The target was a PhnB-like domain-containing protein, of which the sequence here may be a single domain. Its binding site ran from the end of a helix through a strand and into a proline-rich loop, and the binder was an antibody Fv. All structures were modeled, and the effects on binding are estimates that no experiment has tested.

Target sequence: MPDLNPYLSFRTDARPALEFYQSVLGGELGISVFGDFPDMVQDPSQQDLVMHGQLNTPDGLVLMASDTPDGMTYEKPQGISVSLSGNTQEVTQQVWDKLSEGATLTMPLDVPPWGGTFGMLVDRFGIAWRLHGDPE

Starting Fv: VH: QVQLVQSGAEVKKPGESLKISCKGSGYTFSDSGIGWVRQKPGKGLEWVGIILLKVDYIRYSPSFQGLVTFSADKSSSTAYLQWSSLQASDTAIYYCARANSYFFPYGLDVWGQGTTVTVSS VL: QSVLTQPPSASGTPGQRVTISCSGGSSNIEKVAVNWYQQLPATAPKLLIYNNDQRPSGVSDRFSGSKSGTSASLAISGLQSVDEADYFCAAYDTKTKGLLFGGGTKLTVL

The two are predicted to dock like this:
């Protein structure tokens, strides 16, 4: 069965970002670093960079991320957001409260004209999120 | 053209009830919210609250909780602001404004002309 | 706390650039976009700037907005006598879950 998941690129913040998302969403976090494969990067200071990190939430959601070693081009994401929907308004509020620490709220979580709850933010690591809590 | 037209000026005594209206035209009335804003003589703007018409959701500013009631009649595209017992301190101009979801949170993009309410003993 | 503070008045002469400040806090302007409203004498307010720096259709490009930290600013370039009005900043406050208005700034064109 194929899957489609967000894959987030960071300059060097993939580990703290994934640990943060684990603290928000729960689940199992697995990280492989470039140093696990000694021939991949020569600079010792980059051996702890995340080659592949994966968060598997209890609800079966998957979020992936990696760092960008020196010599590769890094660009901040634009025009993309991670959408989290299908939760109750209470759960959506709990996730929002945690994500919003250190964030810019492009649209604060509140009741939109179509009901439920909805909000948009850019988190402390520069990742854009949209959260939608189902109508009761 | 999008318009909000409010009911005419009111002169009342303390203790009387009042219901003022705000009629929308030129757009799908129920797809937007209506915000209410008070302006006392010579003072600034105060948010009274919002009604979201599609879902019948109401939020009052804490300063107005229990003092006013919002309602709407979707068939006539009209929102209402009412008091059960007016006080002299309610003397003000009351505006309704469309709360467009594009300007969320609570962006007020089209305003009515205002209803002047005078409460004097 | 949940208050937006503006100077009560501002003034300029025709052709000048005038700025009007709006101070807030961590539960509003720091995190949430600022809107600006113009109220001409004896008229209803009108949306002038939304989302910090965007102009609705029909608003002159002489009006511009900006935000830094807990402060927002409205700038009016090429000041004209028709700009004489009250100007209000507004922002959603995450603490009270409602809309805040600044106290307003009366702009006089000398």
């Amino acid at each position: 069965m194929p899957d489609l998941n967000p894959y987030l690129s960071f300059r060097t913040d993939a580990r703290p970002a994934l640990e943060f998302y684990q603290s928000v969403l729960g689940g199992e976090l697995g990280i492989s670093v470039f140093g696990d494969f000694p021939d991949m990067v020569q600079d010792p200071s980059q051996q702890d960079l995340v080659m592949h990190g994966q968060l598997n939430t209890p609800d079966g959601l998957v979020l992936m991320a990696s760092d960008t070693p020196d010599g590769m081009t890094y660009e901040k994401p634009q025009g993309i957001s991670v959408s989290l929907s299908g939760n109750t308004q209470e759960v959506t509020q709990q996730v929002w409260d945690k994500l919003s620490e250190g964030a810019t709220l492009t649209m604060p979580l509140d009741v939109p004209p179509w009901g439920g709850t909805f909000g948009m933010l850019v988190d402390r690591f520069g990742i854009a999120w949209r959260l939608h809590g189902d109508p009761e | 053209q999008v318009q909000l037209v409010q009911s005419g000026a009111e002169v009342k005594k303390p203790g009387e009830s009042l219901k003022i209206s705000c009629k929308g035209s030129g757009y799908t009335f129920s797809d937007s919210g209506i915000g209410w804003v008070r302006q006392k003589p010579g003072k600034g703007l105060e948010w009274v609250g919002i009604i979201l018409l599609k879902v019948d959701y109401i939020r009052y500013s804490p300063s107005f909780q229990g003092l006013v009631t919002f309602s709407a009649d979707k068939s006539s595209s009209t929102a209402y602001l009412q008091w059960s017992s007016l006080q002299a301190s309610d003397t003000a101009i009351y505006y309704c404004a469309r709360a467009n979801s594009y300007f969320f949170p609570y962006g007020l993009d089209v305003w009515g002309q205002g209803t002047t309410v005078t409460v004097s003993s | 706390q949940s208050v937006l503070t503006q100077p009560p008045s501002a003034s300029g002469t025709p052709g000048q650039r005038v700025t009007i400040s709006c101070s807030g806090g961590s539960s509003n302007i720091e995190k949430v976009a600022v809107n600006w409203y113009q109220q001409l004498p004896a008229t209803a307010p009108k949306l002038l700037i939304y989302n910090n720096d965007q102009r609705p259709s029909g608003v002159s490009d002489r009006f511009s907005g900006s935000k830094s930290g807990t402060s927002a600013s409205l700038a009016i370039s090429g000041l004209q006598s028709v700009d004489e009005a009250d100007y209000f900043c507004a922002a959603y406050d995450t603490k009270t879950k409602g809309l805040l208005f600044g106290g307003g700034t009366k702009l006089t064109v000398l």

Antibody residues are marked HC (heavy chain) or LC (light chain) and numbered sequentially along each chain. Unmarked residues belong to the target.

In the starting model, HC Leu52, HC Val55 and HC Tyr57 of CDR-H2 covered Val111, Trp114 and Gly115. Asp110 formed a salt bridge with HC Arg59 and hydrogen bonds with HC Tyr106 and LC Tyr92, while CDR-L1 lay against Leu105 and Pro108. This was the first working design, the best so far, on which variants were built and against which they were compared.

HC L52Y + LC T94F gave a large predicted loss. HC Leu52 had packed on Val111, whereas LC Thr94 in CDR-L3 had only grazed Leu105. The variant could not be placed reliably on the target. Either aromatic ring may have been too bulky, but their effects could not be separated.

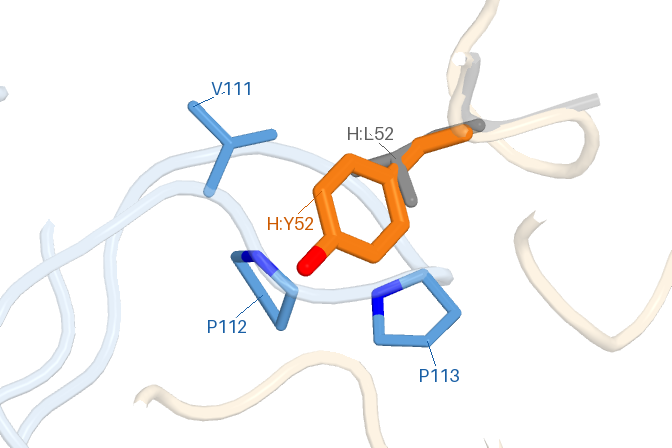
HC L52Y overlaid on the earlier pose near Val111, Pro112 and Pro113, with the old side chain gray, the new one orange and target residues blue, as in all close-ups. Throughout, dashed lines are the polar contacts of just the one model drawn; the discussion ignores those that don't recur across predictions.

HC K54Y + LC V32F ranked far worse. HC Lys54 in CDR-H2 had made little contact beyond brushing Pro113, but LC Val32 in CDR-L1 had rested against Leu105 and Pro108. No dependable binding mode emerged. A phenylalanine might crowd a space suited to valine, although the HC mutation could also have been responsible.

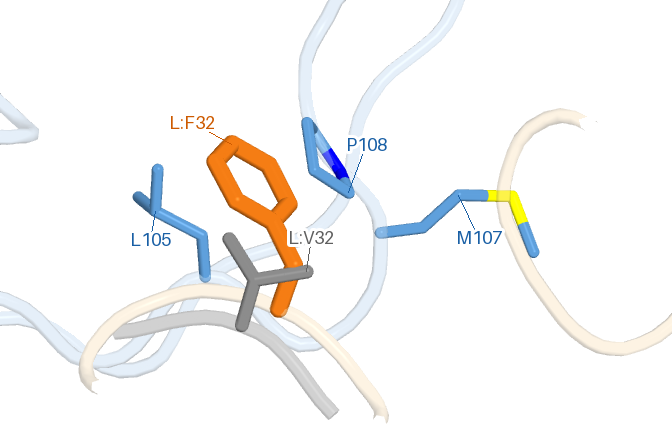
LC V32F overlaid on the earlier pose beside Leu105, Met107 and Pro108.

HC Y57V + LC Y92R was predicted to impair binding severely. HC Tyr57 had packed on Val111, and LC Tyr92 in CDR-L3 had lain against Pro108 and Asp110 while hydrogen-bonding to the latter. The new complex was too uncertain to read. Arginine can pair with aspartate, but that possibility apparently did not make up for removing both rings.

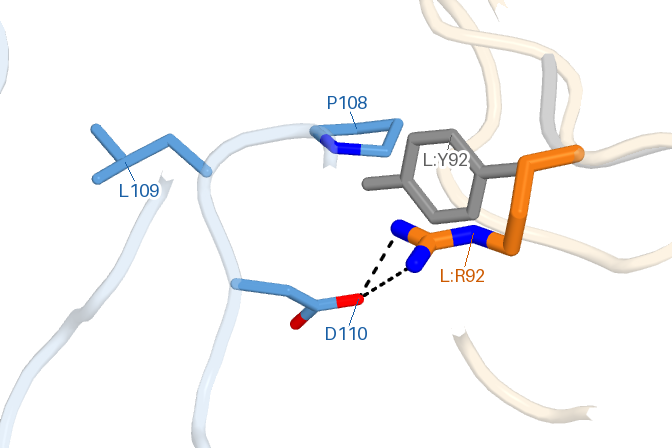
LC Y92R with Pro108, Leu109 and Asp110.

HC P105R + LC A33P produced a predicted gain and became the working design. Neither original residue had kept steady contact with the target. From CDR-H3, HC Arg105 now packed on Pro108 and Asp110, formed a salt bridge with Asp110 and donated a hydrogen bond to the Val111 backbone. LC Pro33 in CDR-L1 only skimmed Leu105 and Thr106. Elsewhere, HC Tyr102 settled against Trp114 and LC Val32 lost its packing on Leu105. A long, positive side chain suited this acidic loop, making the arginine the likelier contributor, though the pair alone could not establish that.

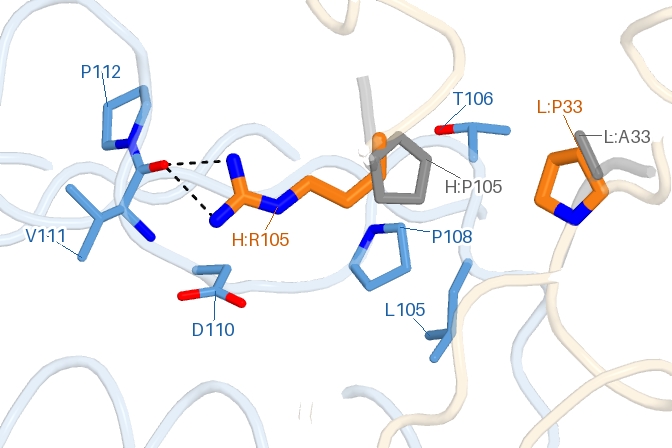
HC P105R + LC A33P with Leu105, Thr106, Pro108, Asp110, Val111 and Pro112.

HC L52R ranked far worse. The leucine's packing on Val111 gave way to a model with no trustworthy pose. Together with the earlier tyrosine variant, this suggested that the position needed a compact nonpolar side chain, and that having Asp110 nearby did not make a larger, charged one acceptable.

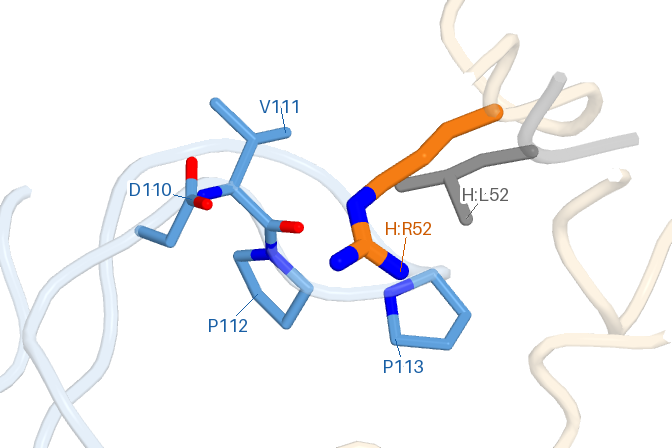
HC L52R with Asp110, Val111, Pro112 and Pro113.

For HC Y102W + LC K31M, the result was a large predicted loss. HC Tyr102 in CDR-H3 had packed on Trp114. LC Lys31 in CDR-L1 had packed on Leu105 and shared a backbone-to-backbone hydrogen bond with it. Methionine could in principle keep that bond, so the lost charge or the larger HC ring may have been at fault. With the variant's placement unresolved, the cause remained open.

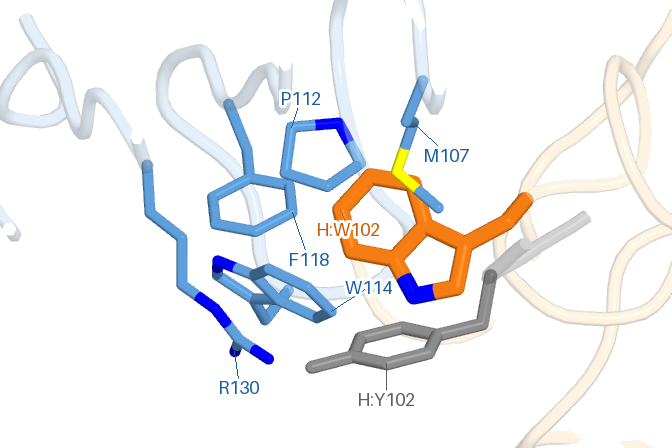
HC Y102W overlaid on the earlier pose among Met107, Pro112, Trp114, Phe118 and Arg130.

HC F103I + HC Y106E was predicted to impair binding heavily. Both CDR-H3 residues had by then made only light contact, HC Phe103 with Thr106 and Met107, and HC Tyr106 with Asp110. The variant had no convincing pose. Glutamate may have been repelled by Asp110, or the rings may have supported the shape of the antibody loop.

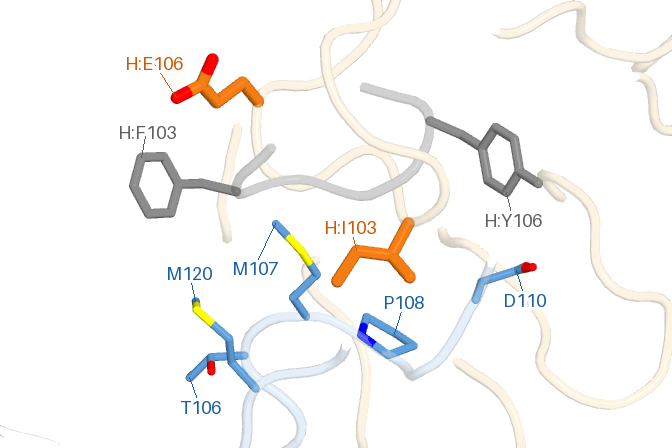
HC F103I + HC Y106E overlaid on the earlier pose with Thr106, Met107, Pro108, Asp110 and Met120.

HC Y57H + LC P33A left predicted binding about level. HC His57 packed on Val111 as the tyrosine had, suggesting that a smaller ring could serve. Restoring LC Ala33 removed the faint contacts with Leu105 and Thr106, while LC Val32 regained Leu105 and LC Lys97 hydrogen-bonded to Gln93. Unless the mutations offset each other, the proline had added little. The working design kept HC Tyr57 and LC Pro33.

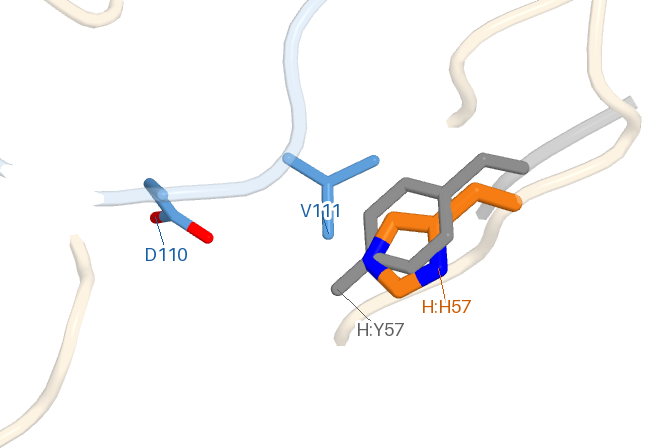
HC Y57H with Asp110 and Val111.

HC S101E + LC K31R brought a large predicted gain, and both mutations were carried forward. HC Ser101 in CDR-H3 had by this stage only brushed Met107, whereas the glutamate packed on Pro113. LC Arg31 kept the lysine's packing and backbone bond with Leu105, and added packing on Ala103 and a hydrogen bond to the Ser100 backbone. Carbonyls at the end of a helix are often free to accept such bonds, which plausibly favored arginine. LC Val32 also recovered Leu105, while HC Tyr102 lost Trp114 and HC Arg105 lost its bond to Val111. The gain could not be divided between the mutations.

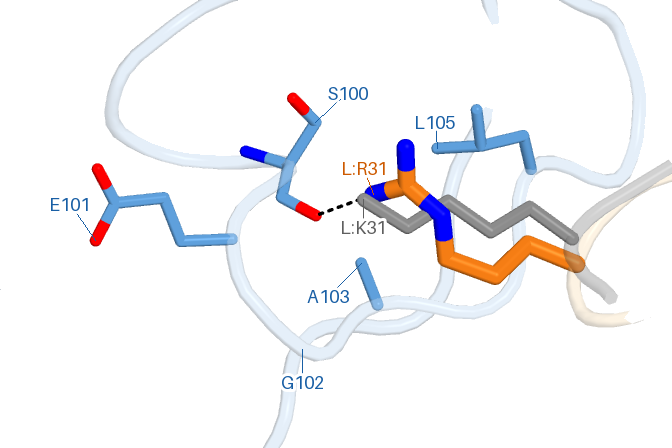
LC K31R with Ser100, Glu101, Gly102, Ala103 and Leu105.

HC V55I ranked about the same and was not adopted. Isoleucine packed on Trp114 and Gly115 just as valine had. The extra carbon seemed to fit at this end of the site without finding anything new to contact.

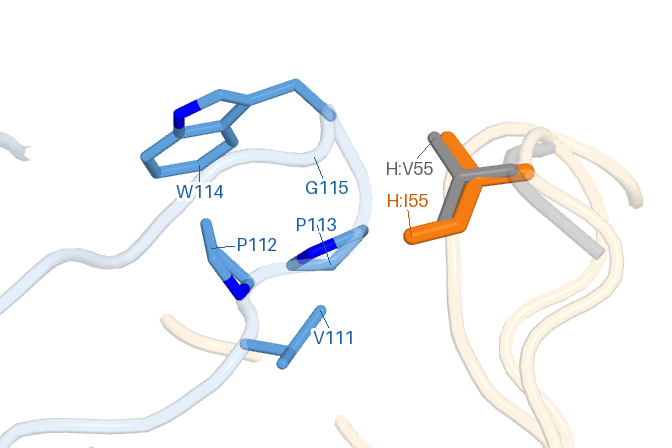
HC V55I with Val111, Pro112, Pro113, Trp114 and Gly115.

HC F104E + LC R31F led to a predicted loss. In CDR-H3, HC Phe104 had lightly touched Thr106 and Met107, and the glutamate grazed only Met107. LC Phe31 preserved the packing and backbone bond with Leu105 but gave up Ser100 and Ala103. HC Val55 also lost contact with Gly115. The missing bond to the helix offered one explanation.

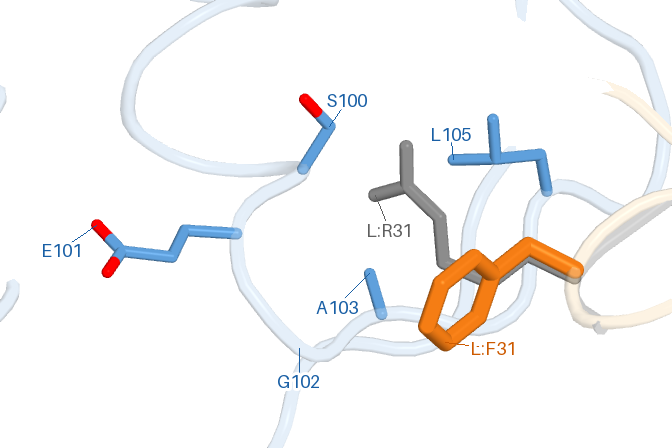
LC R31F from the paired variant, with Ser100, Glu101, Gly102, Ala103 and Leu105.

LC R31F alone ranked worse. Again the Leu105 contacts survived and those with Ser100 and Ala103 disappeared, as expected of a side chain that cannot donate a hydrogen bond. This mutation was therefore enough to account for the preceding loss, and arginine's reach to the helix appeared to matter.

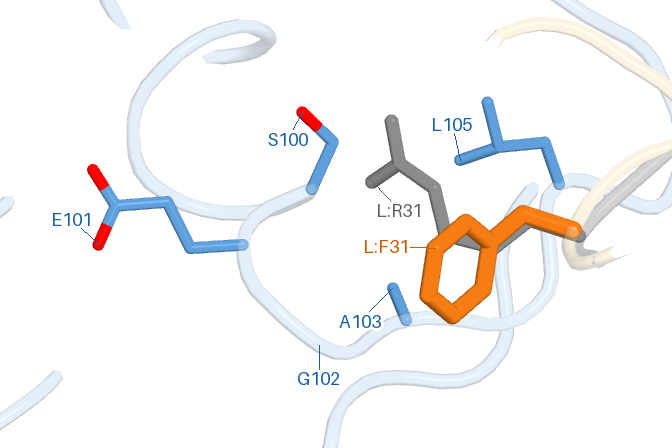
LC R31F on its own, with Ser100, Glu101, Gly102, Ala103 and Leu105.

HC R105L was predicted to impair binding sharply. In the working design, the arginine had packed on Met107, Pro108 and Asp110 and hydrogen-bonded to the backbones of Pro108 and Phe118. Leucine retained the packing on Pro108 and Asp110 but lost the rest. Nonpolar bulk apparently could not replace arginine's length and polar tip. Since the earlier salt bridge was already absent, the backbone bonds may have mattered more than direct pairing with Asp110.

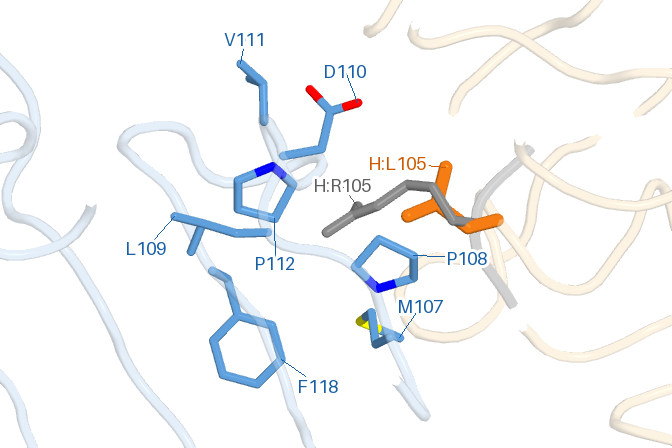
HC R105L with Met107, Pro108, Leu109, Asp110, Val111, Pro112 and Phe118.

HC F104R was predicted to improve binding and entered the working design. Like the phenylalanine, the arginine made only glancing contact with Thr106 and Met107, so the contacts did not explain the gain. Long-range attraction to the acidic target was conceivable, but glutamate here had added no clear penalty alongside LC R31F, leaving that idea uncertain.

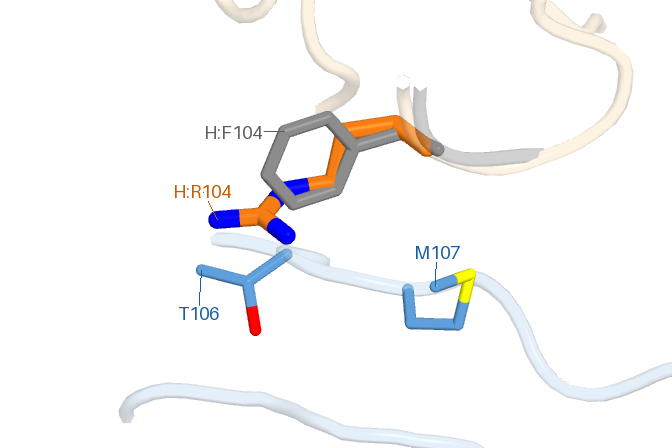
HC F104R with Thr106 and Met107.

The best design overall was thus HC S101E + HC F104R + HC P105R + LC K31R + LC A33P. It ranked far better than the start, and its interface was modeled with confidence.

Final Fv: VH: QVQLVQSGAEVKKPGESLKISCKGSGYTFSDSGIGWVRQKPGKGLEWVGIILLKVDYIRYSPSFQGLVTFSADKSSSTAYLQWSSLQASDTAIYYCARANEYFRRYGLDVWGQGTTVTVSS VL: QSVLTQPPSASGTPGQRVTISCSGGSSNIERVPVNWYQQLPATAPKLLIYNNDQRPSGVSDRFSGSKSGTSASLAISGLQSVDEADYFCAAYDTKTKGLLFGGGTKLTVL

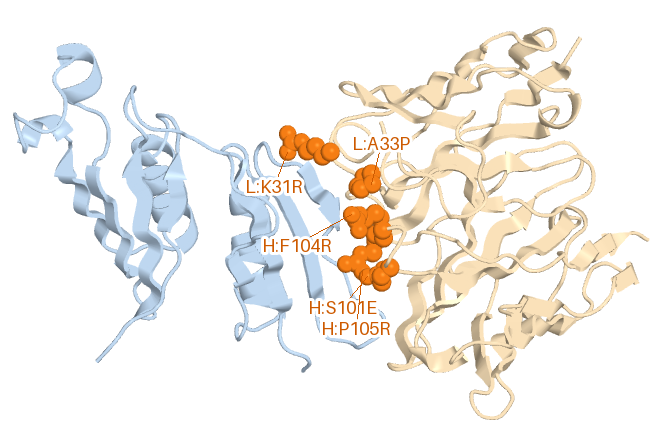
The final complex, with the target pale blue, the binder pale orange and side chains that differ from the start as orange spheres.

Overall, the predictions favored long hydrogen-bond donors that reached the target's backbone. HC Arg105 bonded to Pro108 and Phe118, and LC Arg31 bonded to Ser100 while holding Leu105 through its own main chain. Asp110 was met by positive and polar partners, HC Arg59 and LC Tyr92. The nonpolar surface was covered by modest aliphatic side chains: HC Leu52 on Val111, valine or isoleucine at HC 55 on Trp114 and Gly115, and LC Val32 on Leu105 and Pro108. A tyrosine or histidine ring appeared to suit HC 57. Arginine was preferred at HC 104 for unclear reasons, while HC Glu101, packed on Met107 and Pro113, and LC Pro33, on Thr106, were never tested alone.

The clearest things to avoid, according to the predictions, were leucine at HC 105, phenylalanine at LC 31 and arginine at HC 52. Paired variants also argued, less specifically, against larger rings at HC 52, HC 102 or LC 32, against removing the tyrosine at LC 92, and against an acidic residue at HC 106 beside Asp110.